# Side-chain swaps in a nanobody against an SRPBCC family protein

The target is an SRPBCC family protein from *Levilactobacillus brevis*.

Target sequence: MTDQKLFINTVLIPADATRVHATLTNPQNLLKWVPEITAVDPETNVFVITRTRAAINQHEVLTVTSNATTVTYTSREGRLPYQLVFTIVGQASQTLLQETLFVPRNTGLPLTLLSPIAKHALKQNLEMLAILLRRPAMPD

Starting nanobody, numbered sequentially rather than by an antibody scheme: QLQLVESGGGLVQAGGSLRLSCTASGSADLMGWFRQGPGKEREFVAVIDDDTDDTYYVDSVKGRFTISRDNAKNTLYLQMNSLKSEDTAVYYCAATGVDTPPFDYWGKGTRVTVSS

All structures and outcomes here come from computation, not from experiment.

## Step 1: Asp51→Lys

The nanobody's Asp51 rests against the target's Lys119 and forms a salt bridge with it. With the charge reversed, the design ranks worse than the start. Lys51 finds no lasting partner, probably because like charges repel. The binder's Asp49 pairs with Lys119 instead, apparently without making up the loss.

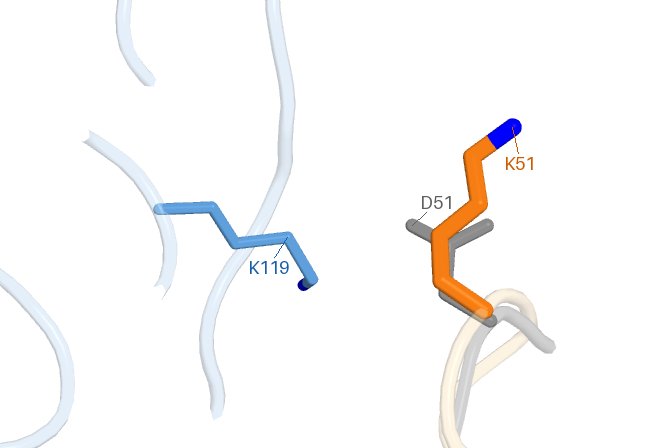
Asp51→Lys beside target Lys119, with the old side chain in gray, the new one in orange and target residues in blue. Throughout, dashed lines are the polar contacts of just the one model drawn; the text goes by what most predictions agree on, which may be fewer bonds.

## Step 2: Leu30→Glu and Asp49→Ser

Leu30 leans on the target's Gln98, while Asp49 only grazes its Ile8 and Lys119. The pair ranks about level with the start, which remains the current lead. Glu30 lies against target Ile8 and hydrogen-bonds to Thr10 and Gln98, whereas Ser49 has no stable contact. The swaps could each be neutral, or they could cancel.

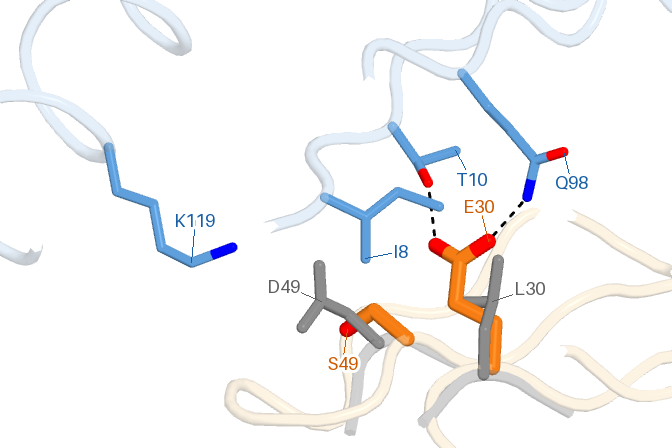
Leu30→Glu and Asp49→Ser with target Ile8, Thr10, Gln98 and Lys119.

## Step 3: Asp50→Phe and Pro102→Thr

Asp50 has no consistent partner, and Pro102 sits on the target's strand residues Thr87 and Gln98. This design comes out ahead in the prediction, and both swaps are carried forward.

Phe50 makes no lasting contact either, and Thr102 keeps only Thr87. The gains lie elsewhere: binder Asp29, Phe44 and Pro101 now meet target Ile8, Gln91 and Val85, respectively. The loops may be settling differently, but neither swap can be credited alone.

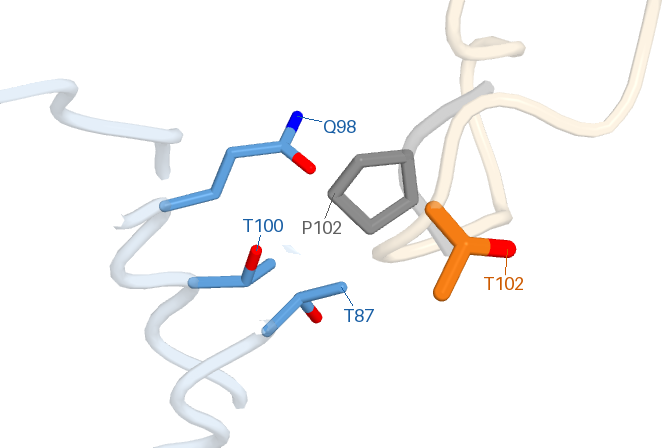
Pro102→Thr with target Thr87, Gln98 and Thr100.

## Step 4: Asp51→Lys

In the new lead, Asp51 still forms its salt bridge with Lys119, on a target helix. Lysine here ranks far worse, and the nanobody can no longer be placed reliably on the target. As in step 1, the likely cause is an attraction turned into a repulsion.

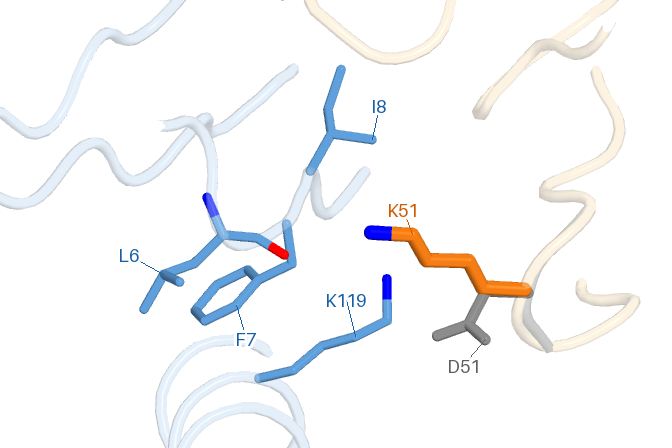
Asp51→Lys, laid onto the earlier design's pose, with target Leu6, Phe7, Ile8 and Lys119.

## Step 5: Leu30→His and Asp99→Lys

Leu30 contacts the target's Gln98, and Asp99 just brushes its Lys5 and Phe102. The ranking is essentially unchanged, so neither swap is kept. His30 lies against target Ile8, and Lys99 stays as peripheral as the aspartate. Reversing a charge probably matters less where there is no salt bridge to break.

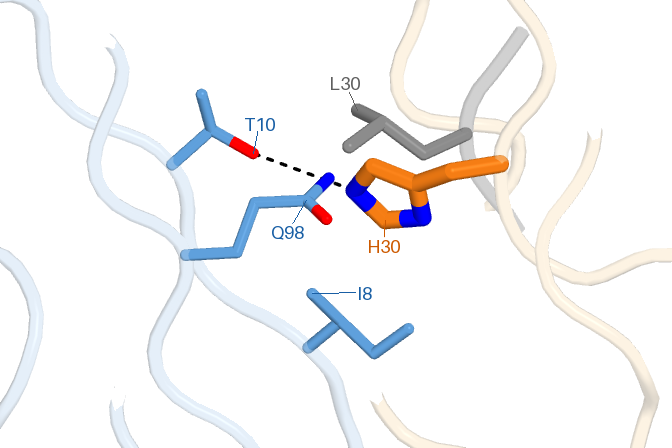
Leu30→His with target Ile8, Thr10 and Gln98.

## Step 6: Asp49→Ser

In the current lead, Asp49 forms a salt bridge with the target's Lys119. The serine variant comes out far behind. Short and uncharged, Ser49 holds on to nothing. The same swap was part of a neutral pair in step 2, perhaps because Asp49 was hardly engaged then, or because Glu30 compensated.

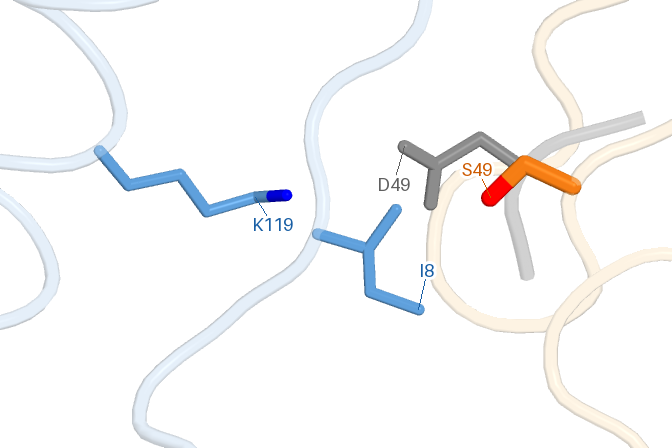
Asp49→Ser with target Ile8 and Lys119.

## Step 7: Thr102→Arg

The binder's Thr102 rests on the target's Thr87. With arginine there, the design ranks worse. Arg102 rests on the same residue, so the contacts do not explain the drop. Confining a long, charged side chain without giving it an acidic partner may carry a cost.

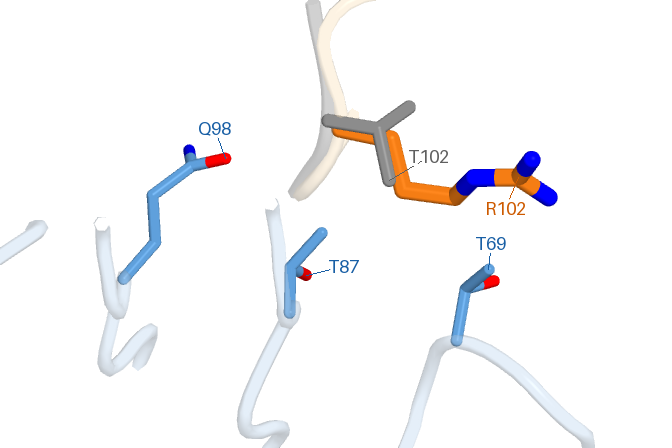
Thr102→Arg with target Thr69, Thr87 and Gln98.

## Step 8: Pro101→Ser and Phe103→Leu

Pro101 nestles against the target's Val85, Thr100 and Phe102 and makes a backbone hydrogen bond to Thr87. Phe103 lies on target Gln98. Together, the swaps put the design far behind the current lead.

Ser101 keeps the proline's contacts, but Leu103 only skims target Val89 and Gln98. Binder Leu30 and Thr96 gain contacts, while backbone hydrogen bonds from Phe44 to target Gln91 and from Val98 to target Lys5 disappear. Losing the proline's rigidity, the aromatic ring's bulk or both may shift how the nanobody sits.

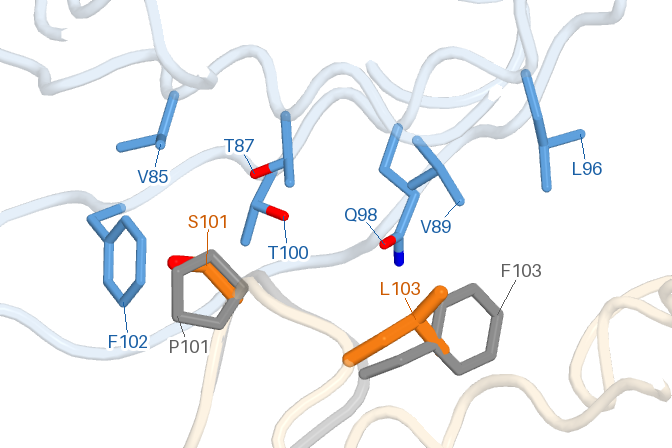
Pro101→Ser and Phe103→Leu with target residues including Val85, Thr87, Val89 and Gln98.

## Step 9: Thr102→Tyr

Thr102, still against the target's Thr87, gives way to an aromatic ring. The variant ranks better and becomes the current lead.

Tyr102 touches target Thr70 and Thr87 only lightly. Binder Val58 gains contact with target Gln91, and Pro101 loses its backbone hydrogen bond to Thr87. These changes offer no clear explanation, though the contrast with arginine suggests that size alone is not what helps.

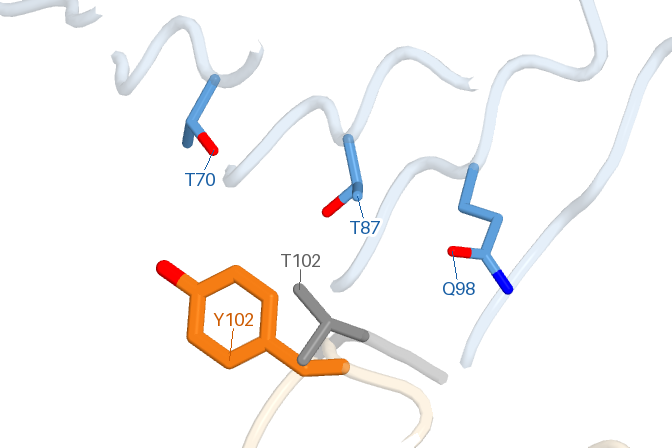
Thr102→Tyr with target Thr70, Thr87 and Gln98.

## Step 10: Tyr56→Arg and Val98→Ile

Tyr56 lies across the target's Thr10 and Leu96, hydrogen-bonding to the Thr10 backbone and to Lys123. Val98 has only a glancing contact with target Lys5. The double swap ranks far worse and yields no dependable model of the complex. Arg56 is the likelier culprit, since it removes a well-connected ring and brings positive charge toward Lys123, but its effect cannot be separated from that of Ile98.

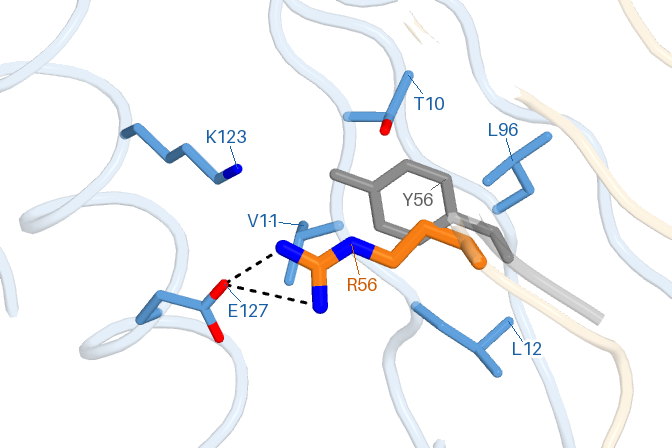
Tyr56→Arg with target residues including Thr10, Leu96, Lys123 and Glu127.

## Step 11: Gly97→Trp

Gly97 hydrogen-bonds through its backbone to the target's Lys5. Tryptophan leaves the design far behind in the prediction, with its position on the target uncertain. A backbone that approaches this closely may leave no room for a large side chain, or the loop may need glycine's conformational freedom.

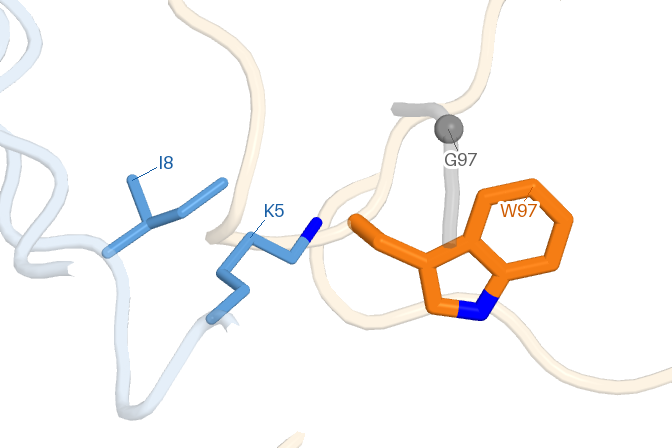
Gly97→Trp, laid onto the earlier design's pose, with target Lys5 and Ile8.

## Step 12: Thr96→Phe

Thr96 sits against Ile8 on a target strand. Phenylalanine comes out ahead, and this variant takes over as the current lead.

Phe96 keeps Ile8 and also reaches target Gln98. The binder's Pro101 regains its backbone hydrogen bond to target Thr87, although its Asp29 leaves Ile8 and its Thr100 loses a backbone hydrogen bond to target Lys5. The ring probably covers strand surface that threonine is too small to span.

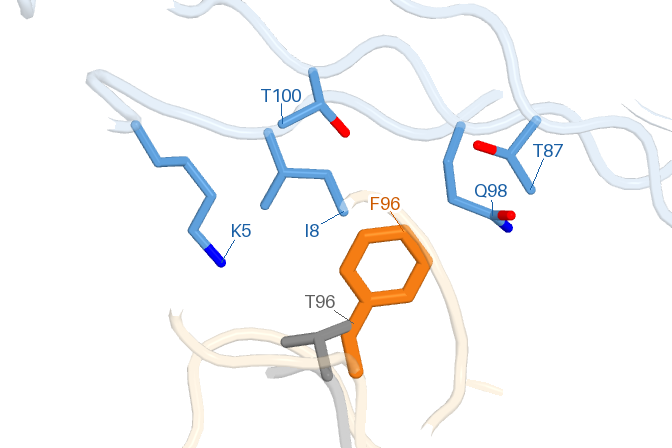
Thr96→Phe with target Lys5, Ile8, Thr87, Gln98 and Thr100.

## Step 13: Tyr56→Thr

Tyr56 links the target's strand residues Thr10 and Leu96 with Lys123 on a helix. Shrinking it to threonine makes the design rank worse.

Thr56 retains only Leu96. Binder Tyr102 settles onto target Thr87, but Asp51 loses its salt bridge to target Lys119, Val58 its contact with Gln91, and Asp59 its backbone hydrogen bond to Gln94. Threonine also has a hydroxyl, but presumably lacks the reach and flat surface that the tyrosine ring provides.

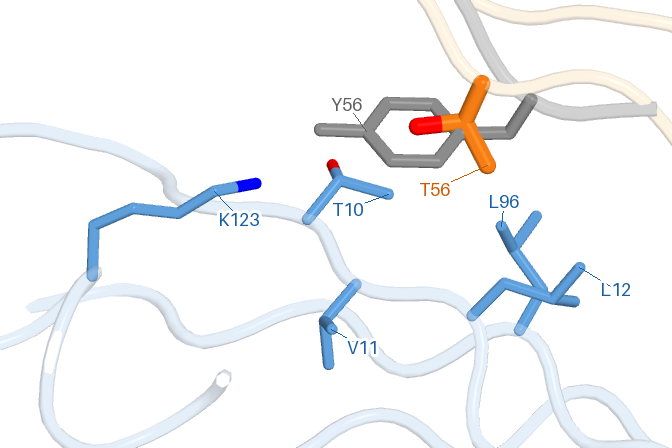
Tyr56→Thr with target Thr10, Val11, Leu12, Leu96 and Lys123.

## Step 14: Leu30→Trp and Pro101→Ile

Leu30 now touches the target's Ile8 and Gln98. Pro101 fits against target Val85, Thr100 and Phe102, its backbone bonded to Thr87. This combination comes out far behind, and no trustworthy pose emerges. Tryptophan may be too bulky for position 30, and the loop may depend on proline, as step 8 also suggests. Either swap could be responsible.

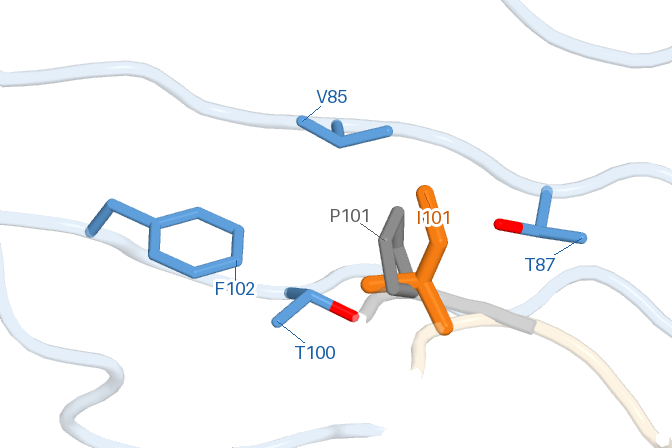
Pro101→Ile with target Val85, Thr87, Thr100 and Phe102.

## Step 15: Asp99→Trp

Asp99 sits at the margin of the interface, scarcely reaching the target's Phe102. The tryptophan version ranks worse than the current lead. Trp99 engages Phe102 no more closely, and binder Leu30 loses contact with target Ile8. The large ring seems to disturb its surroundings without finding useful surface of its own.

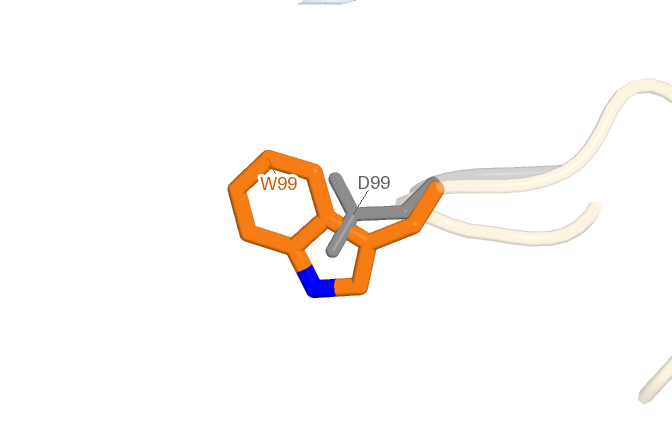
Asp99→Trp, with no target residue near enough to be drawn.

## Step 16: Asp49→Gln and Phe103→Thr

Asp49 is paired with the target's Lys119, while Phe103 is by now only lightly in contact with target Gln98. The design ranks far worse, with no convincing placement on the target. Losing the charge at position 49 could be enough, given step 6, although removing the Phe103 ring may contribute.

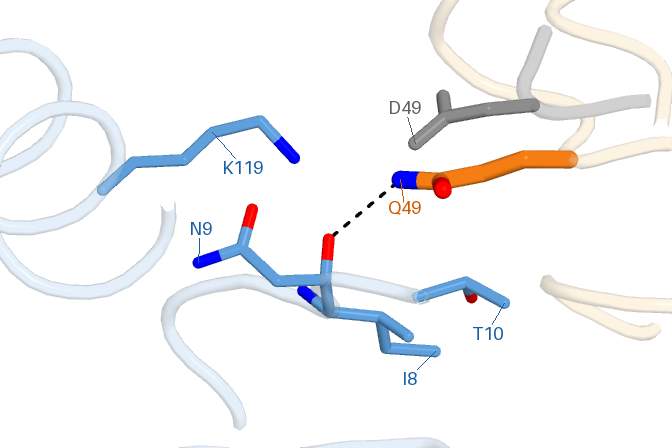
Asp49→Gln with target Ile8, Asn9, Thr10 and Lys119.

## The design with Asp50→Phe, Thr96→Phe and Pro102→Tyr

The best design is the one from step 12, which also carries Phe50 from step 3 and Tyr102 from step 9. It ranks far better than the start, and its interface is predicted with confidence.

Final sequence: QLQLVESGGGLVQAGGSLRLSCTASGSADLMGWFRQGPGKEREFVAVIDFDTDDTYYVDSVKGRFTISRDNAKNTLYLQMNSLKSEDTAVYYCAAFGVDTPYFDYWGKGTRVTVSS

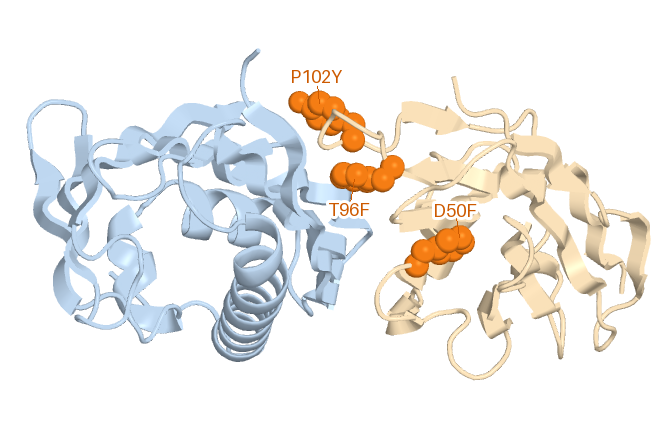
The whole final complex, with the target in pale blue, the binder in pale orange and side chains that differ from the start as orange spheres.

## What this target wants from a binder

The predictions favor acidic side chains facing the target's lysines: Asp49 and Asp51 at Lys119, and the unvaried Asp29 at Lys5. They also favor aromatic rings at particular places along the strands. Tyr56 combines packing on target Thr10 and Leu96 with hydrogen bonding, and Phe96 spans target Ile8 and Gln98. Tyr102, which ends up against target Thr70, is preferred to threonine or arginine for less obvious reasons.

The binder's Gly97 is best kept, with its backbone bonded to target Lys5. Pro101 and Phe103 also look worth keeping, although they were changed only in paired swaps, and the contribution of Phe50 is likewise unresolved. Binder Glu43, Phe44, Val47, Val58 and Asp59 complete the modelled interface around target Leu12, Gln91, Gln94 and Leu96, but were never varied.

The predictions argue against a positive charge at binder position 51, a neutral residue at 49 once its salt bridge has formed, replacing Tyr56, and tryptophan at 97 or 99. Added bulk appears to help only where there is both room for it and target surface within reach.